Designing a minibinder against a HAD-IB family hydrolase

The target was a HAD-IB family hydrolase from a candidate division WOR-3 bacterium.

Target sequence: MSKACFFDLDGTLIPNPSSEVRFLKILFKKLQISPSGVVIWFLESLFKYKNFKNSKAYYHGLKAEHIYKVLKSSQNKIIKAISQKAIDHIEQKRKEGYRLFLITGAPDFIAQVVSDYLKLEGFYASFLEIRNGKYTGKIKGKIPFGKNKEFILKEIARREGIELKNSITYADHHKDIHFLEASGIFFAVNPTKKLRKIVPQNQILIWD

Starting binder sequence: MASPSFNFDDEDDILEELSNAPPDEILPKLERYMRAFLSAVGYSPRQAEEVLRDPRVRRAALRLVREILSDRR

Structure prediction before any mutation:
């Protein structure tokens, strides 16, 4: 059985603000959305998330080809946000024979850009449903948050013949503790205060 | 008070904090998140204060506050 590294994206490979916030900043400017419109969008996303957890309803009705066009013109800003320390670490683990995977709550189109740039073997992301060329706002499959990250990790490992006891997980948030503890080795990267309190110092990495 | 750092994956944390807040603190806490989001997407504090005065923004914020309060019953 092989060994692998499993990376979270936001807060881990990309320091805050998240990759999605970085993308939305560019999208809002390209769509010339007013500052009030931006905040109304934010409030509506919280309202929808509260009522329809595991969705990205704020993409509802947007044309996928418009999102891809904005992404293509802005992907370098997302790529530049990836920590150089994360890049160097990934290259070292590749040389050590680790297979490299991304597991993230970020939209699939962002995860694809990052995965392509880092030459990762695969990813699991928030796969946004498209119907008739437009986003429906629904997510296909399990949303990669909390306990679901652990489930997704174990399913990838089973499918790919990966031995988790010799594999490494990376995340920043205390809600990812089950994901981190599912592999034999883990690192808390740029950890939240709650995560820092429960992780040994020698398992903490700072990827600014 | 201190501005919370904004991460879009933190929606559960935002809603949890608001849901546990005293009723008179929900809107002030929500307004701090609104400012943090505007800052994260590139707007100045001055622009944020203008936004918070917009009646459409205030109506949307109060709708969310009422939704949070209704869930406590």
């Amino acid at each position: 059985m092989s060994k692998a590294c499993f990376f979270d994206l936001d807060g881990t490979l990309i320091p805050n603000p998240s990759s999605e916030v970085r993308f939305l900043k560019i999208l809002f400017k390209k769509l010339q959305i007013s500052p009030s419109g931006v905040v109304i969008w934010f409030l509506e996303s919280l309202f929808k998330y509260k009522n329809f957890k595991n969705s990205k309803a704020y993409y509802h009705g947007l044309k996928a080809e418009h999102i891809y066009k904005v992404l293509k013109s802005s992907q370098n800003k997302i790529i530049k946000a990836i920590s150089q320390k994360a890049i160097d670490h990934i290259e070292q683990k590749r040389k050590e024979g680790y297979r490299l995977f991304l597991i993230t709550g970020a939209p699939d189109f962002i995860a694809q850009v990052v995965s392509d740039y880092l030459k990762l073997e695969g990813f699991y992301a928030s796969f946004l449903e498209i119907r008739n060329g437009k986003y429906t706002g629904k997510i296909k499959g399990k949303i990669p948050f909390g306990k679901n990250k652990e489930f997704i990790l174990k399913e990838i490992a089973r499918r790919e013949g990966i031995e988790l006891k010799n594999s490494i997980t990376y995340a920043d948030h205390h809600k990812d503790i089950h994901f981190l503890e599912a592999s034999g080795i883990f690192f808390a990267v740029n950890p939240t205060k709650k995560l820092r309190k429960i992780v040994p110092q020698n398992q903490i990495l700072i990827w600014d | 008070m201190a501005s919370p750092s904004f991460n879009f994956d933190d929606e559960d944390d935002i809603l949890e904090e608001l849901s546990n807040a005293p009723p008179d603190e929900i809107l002030p806490k929500l307004e701090r998140y609104m400012r943090a989001f505007l800052s994260a997407v590139g707007y100045s504090p001055r622009q944020a204060e203008e936004v918070l005065r917009d009646p459409r923004v205030r109506r949307a914020a109060l709708r969310l506050v009422r939704e949070i309060l209704s869930d406590r019953r």

All structures and binding effects described here were predicted by computation, and none was measured.

Trial 1 made the binder replacements V41→Q and V57→Y, and the predicted effect was negative. In helix 2, Q41 stayed against target K25 and F28 and added hydrogen bonds to the backbone of target V21 and K25. In helix 4, Y57 exchanged target S36 and I40 for V39 and L43. Binder Y33 and F37 also lost aromatic contacts, so the hydrogen bonds may not have repaid the disturbed packing. The starting design remained the incumbent, the best design so far and the basis for the next trial.

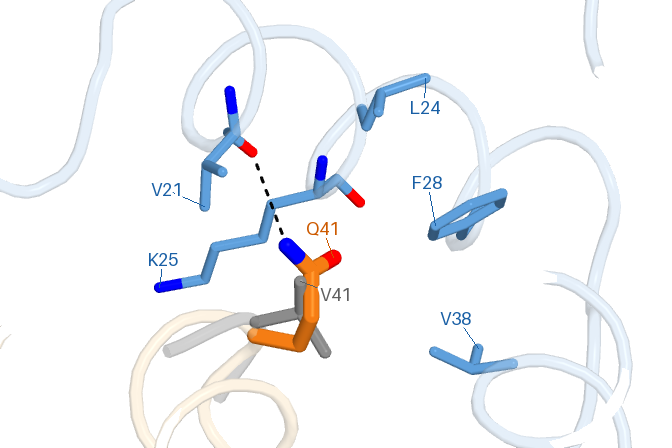
Binder V41→Q near target V21, K25 and F28, with the old side chain gray, the new one orange and target residues blue. Throughout, dashed lines are the polar contacts of just the one model drawn; the text follows the consensus of the predictions, so the two can differ.

Trial 2 combined L38→I and V51→W, which underperformed in silico and were dropped. I38 in helix 2 reached target P35 and V38 as well as V39, while W51 in helix 3 met the same target P35, S36 and V39 as valine had. Binder F6 and F8 lost target V21 and W41, respectively. Tryptophan may have crowded the site, though neither replacement was tested alone.

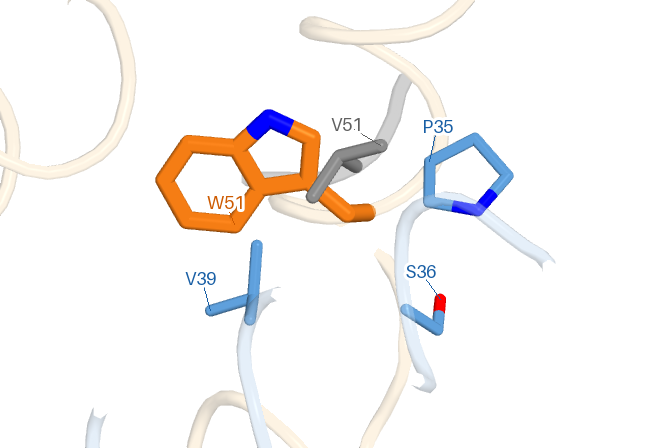
Binder V51→W with target P35, S36 and V39.

In trial 3, R63→W made no appreciable predicted difference and was not kept. This helix 4 position gave up its salt bridge to target E44 but still lay against target F47, suggesting that the charge pair was dispensable.

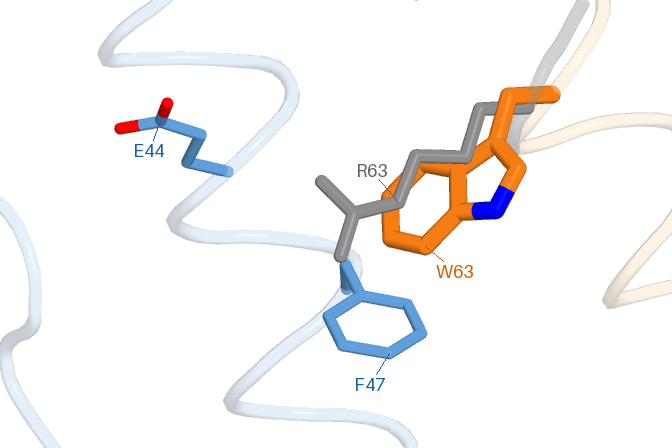
Binder R63→W beside target E44 and F47.

Trial 4, E11→K with E67→H, came out level in silico, so the incumbent stood. K11 in helix 1 touched target L46 and Y49 as glutamate had. H67 in helix 4 retained target F47 and K50 and added a hydrogen bond to target N51. The tolerated reversal suggested that the sign of the charge at position 11 mattered little.

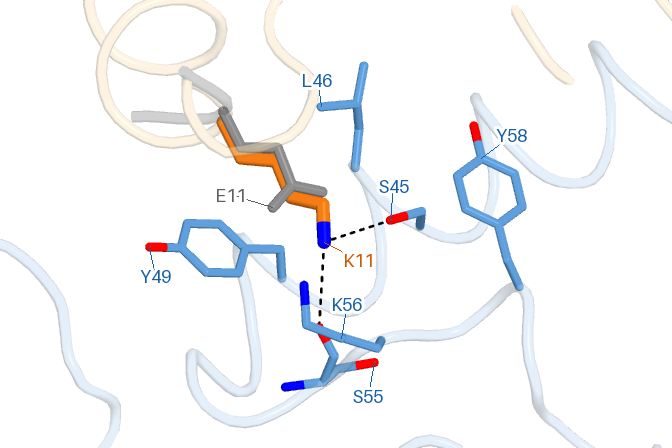
Binder E11→K among target S45, L46, Y49 and Y58.

Trial 5 paired E11→N with E67→H, and the predicted effect was again neutral. The shorter N11 lost target L46 and Y49 and found no stable partner, while H67 kept target F47 but not K50. Apparently the original glutamates contributed little. Neither replacement was adopted.

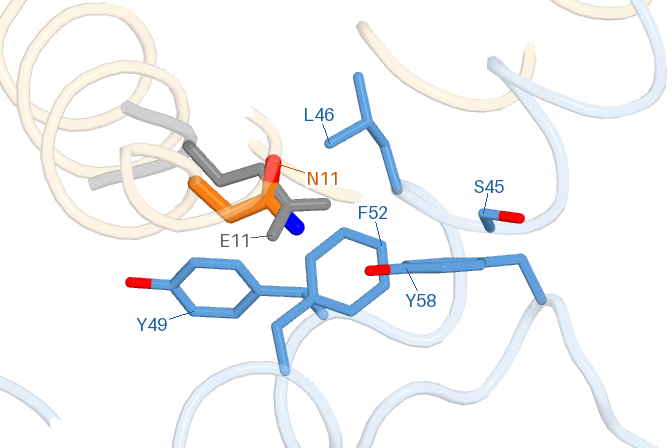
Binder E11→N with target L46, Y49 and Y58.

In trial 6, F37→L was expected to hurt binding and was set aside. From helix 2, phenylalanine had contacted target F28, V38, W41 and F42, whereas leucine reached only V38 and F42. In this design, the smaller side chain probably left an aromatic patch underfilled.

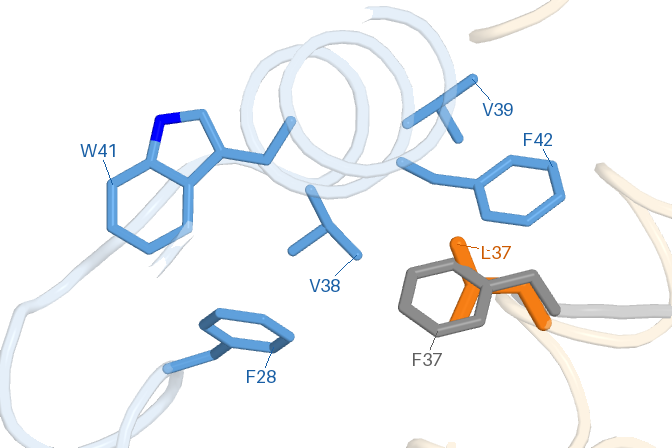
Binder F37→L among target F28, V38, W41 and F42.

Trial 7 introduced A60→F, which matched the incumbent in silico without displacing it. Alanine in helix 4 had rested on target L43, and the ring met target I40 instead. Trading one hydrophobic contact for another seemed to bring no net benefit.

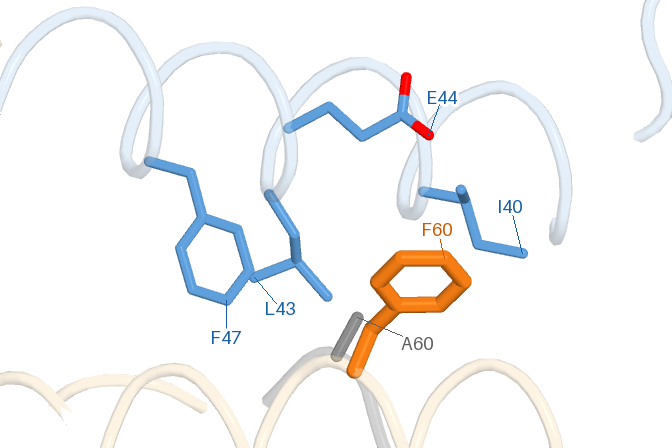
Binder A60→F near target I40 and L43.

Trial 8 made P4→K and E11→M, and the predicted effect was positive. Loop position 4 had no lasting target contact before or after. M11 kept target L46 and Y49 and extended to S45 and Y58. A flexible, nonpolar side chain plausibly suited this leucine- and tyrosine-lined surface better than glutamate, lysine or asparagine, although its contribution was not separated from that of K4. Both replacements entered the incumbent.

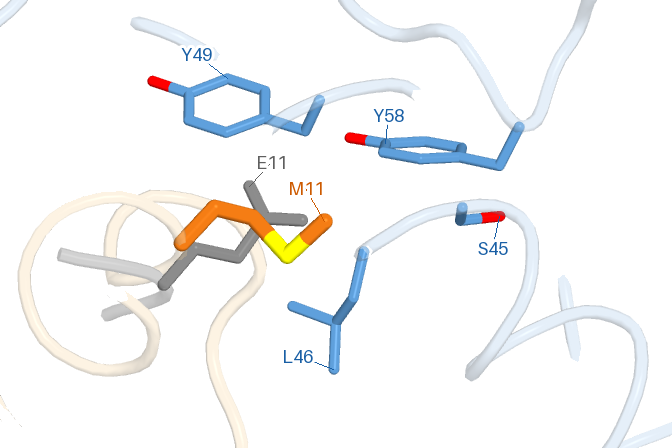
Binder E11→M with target S45, L46, Y49 and Y58.

In trial 9, D12→P was expected neither to help nor to hurt, and aspartate stayed. Proline in helix 1 still touched target Y49 but lost the hydrogen bond to it and the salt bridge to target K53. A new salt bridge between binder D9 and target K56 may have compensated.

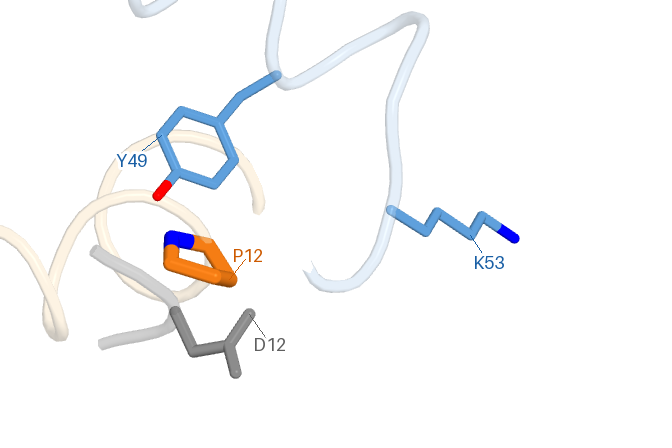
Binder D12→P beside target Y49 and K53.

Trial 10, D13→Q, left predicted binding about the same and was not retained. At this helix 1 position, a salt bridge to target K175 became a hydrogen bond, so a neutral polar partner appeared sufficient for that lysine.

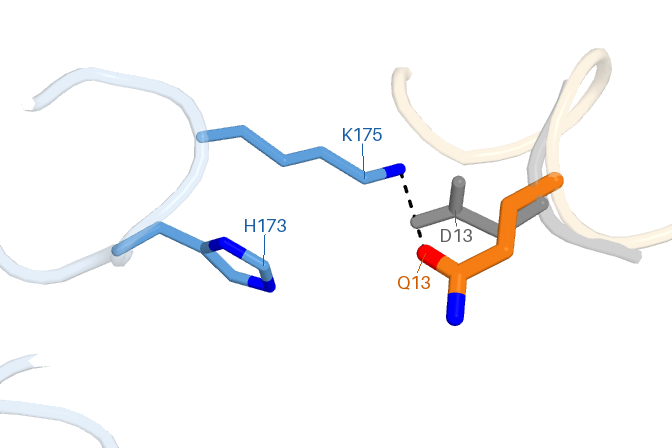
Binder D13→Q near target H173 and K175.

With V51→I, trial 11 tied in silico and the incumbent stayed. Isoleucine held target P35 and V39 but lost S36, and binder V41 lost target F28. The extra carbon reached no new target residue.

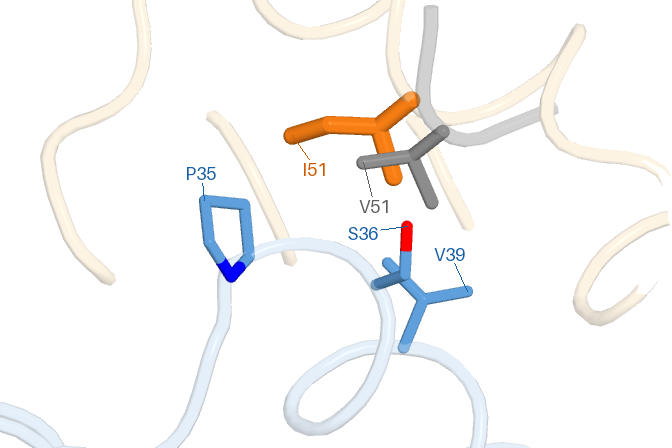
Binder V51→I with target P35, S36 and V39.

In trial 12, Y43→L underperformed in silico, so tyrosine was retained. Both side chains contacted target P35 from the loop after helix 2, and binder V57 even gained target V39. The contacts did not explain the decline.

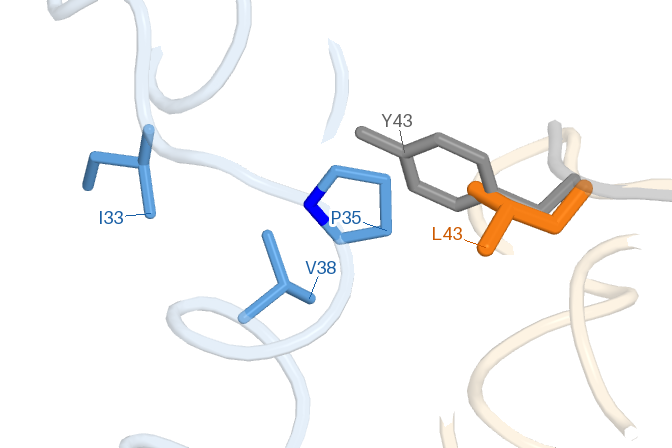
Binder Y43→L near target I33, P35 and V38.

Trial 13 combined I14→M with F37→L and outperformed the incumbent in silico. Position 14 in helix 1 switched from target L46 to F42, while L37 again kept V38 and F42 but gave up F28 and W41. Elsewhere, binder D9 gained a salt bridge to target K56 and binder L38 reached target P35, while binder R63 lost its salt bridge.

Since F37→L alone had been unfavorable, its effect may have depended on its neighbors, with M14 and L37 perhaps fitting around target F42 together. However, I14→M was never tried alone, and the background now included K4 and M11. Both new replacements were carried forward.

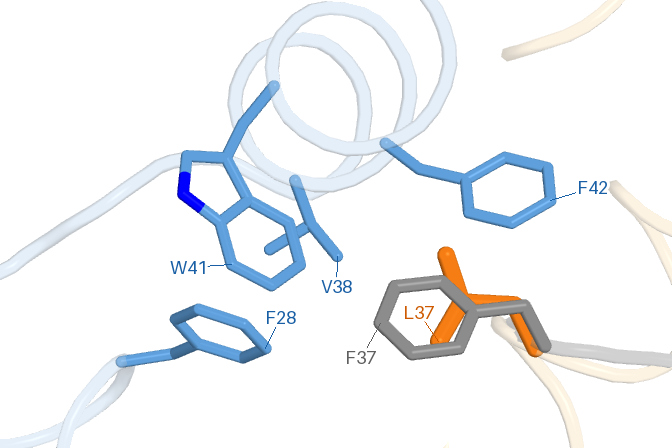
Binder F37→L with target F28, V38, W41 and F42.

For R63→W and E67→W in trial 14, the predicted effect was neutral, and neither was kept. Both tryptophans lay against target F47, and W67 still touched target K50 without glutamate's salt bridge. The larger rings found no new partners, which may explain the lack of gain.

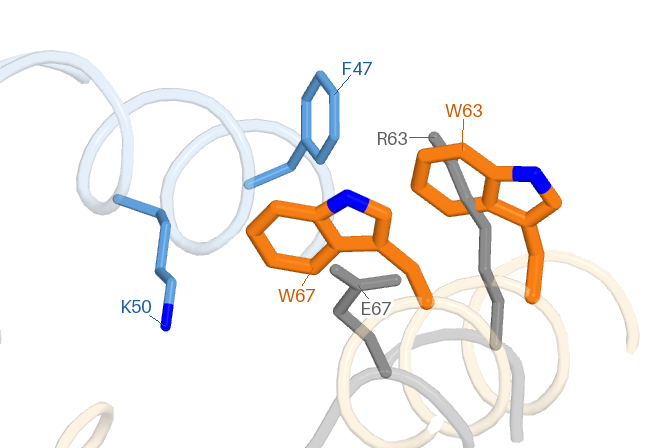
Binder R63→W and E67→W beside target F47 and K50.

Trial 15, E67→Q, also performed on a par with the incumbent in silico and was passed over. Glutamine preserved contact with target F47 and K50 while removing the charge, a more direct indication that this salt bridge added little.

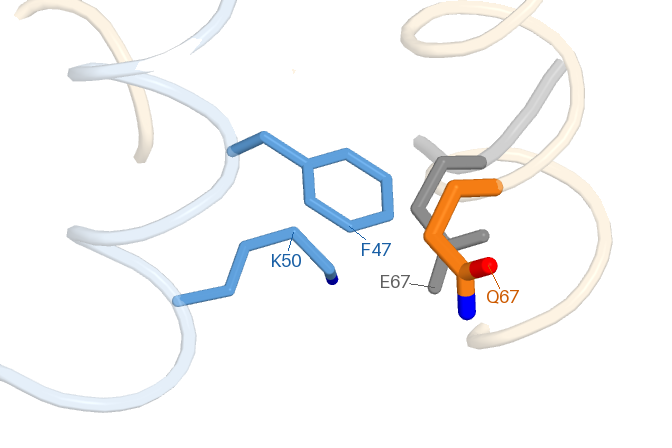
Binder E67→Q with target F47 and K50.

In trial 16, V51→T had no clear predicted effect, and valine remained. Threonine, similar in shape, contacted the same target P35, S36 and V39. Alongside the isoleucine result, this suggested that the site accepted compact, branched side chains even with a hydroxyl group.

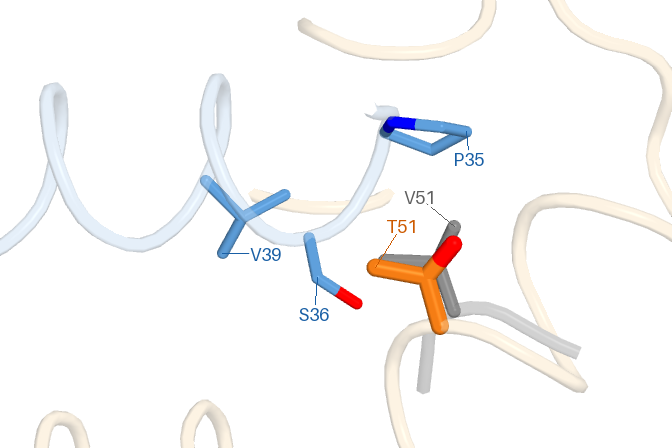
Binder V51→T near target P35, S36 and V39.

Trial 17 made V41→F, which was expected to help binding and joined the incumbent. Phenylalanine kept target K25 and F28 and also reached L24 and V38, while binder L37 gained target V39. The ring probably filled hydrophobic space that valine was too short to reach. Glutamine, tried here within the unfavorable pair of trial 1, had offered length without a comparable nonpolar surface.

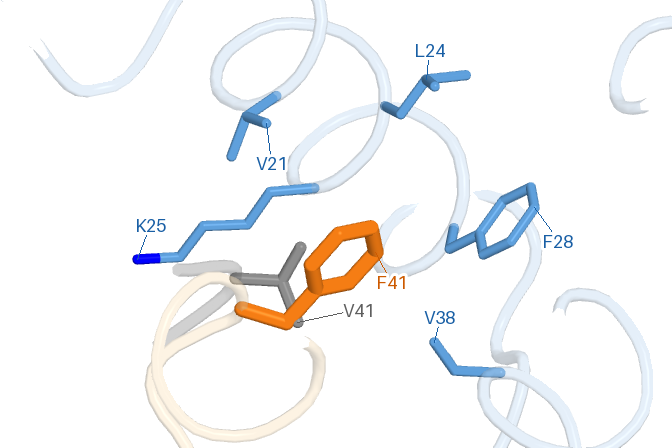
Binder V41→F among target L24, K25, F28 and V38.

Trial 18 paired A61→M with R63→W, and the predicted effect was negative, so both were discarded. In helix 4, M61 pressed against target L43, which alanine had only grazed, and W63 stayed on target F47. Binder Y33 lost target F42 and binder L37 lost target V39. Because R63→W had been neutral in earlier backgrounds, bulk at position 61 disturbing helix 2 was a plausible but unproven cause.

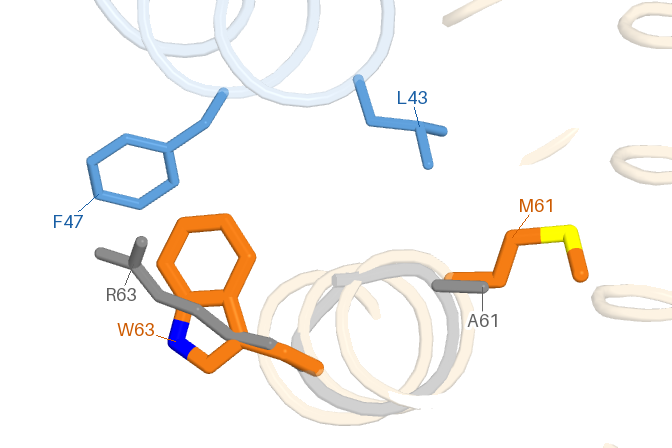
Binder A61→M and R63→W with target L43 and F47.

The best design was therefore that of trial 17, carrying P4→K, E11→M, I14→M, F37→L and V41→F. It far outperformed the starting design in silico, and its interface was predicted with confidence.

Final binder sequence: MASKSFNFDDMDDMLEELSNAPPDEILPKLERYMRALLSAFGYSPRQAEEVLRDPRVRRAALRLVREILSDRR

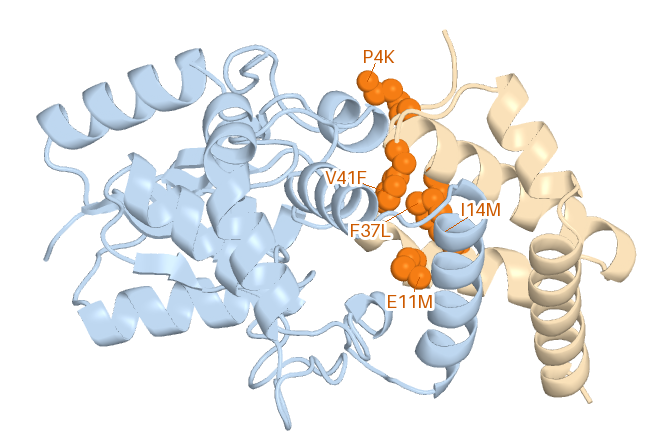
The whole final complex, with the target pale blue, the binder pale orange and side chains that differ from the start as orange spheres.

Overall, the predictions favored well-fitted nonpolar side chains against the target's helices. The clearest case was an aromatic ring at binder position 41, facing target L24, K25, F28 and V38. Within paired replacements, they also favored methionine at 11 against target S45, L46 and Y58, and methionine at 14 with leucine at 37 around target F42. Tyrosine was preferred to leucine at 43, and a compact branched residue sufficed at 51. Binder F8, M34 and L64 supplied further hydrophobic contacts but were never varied.

The predictions gave little reason to adjust charges at binder positions 12, 13, 63 and 67, or to add large rings at 60, 63 and 67. They argued against shrinking F37 on its own and, less certainly because the evidence came from pairs, against a polar residue at 41 or much greater bulk at 51, 57 and 61.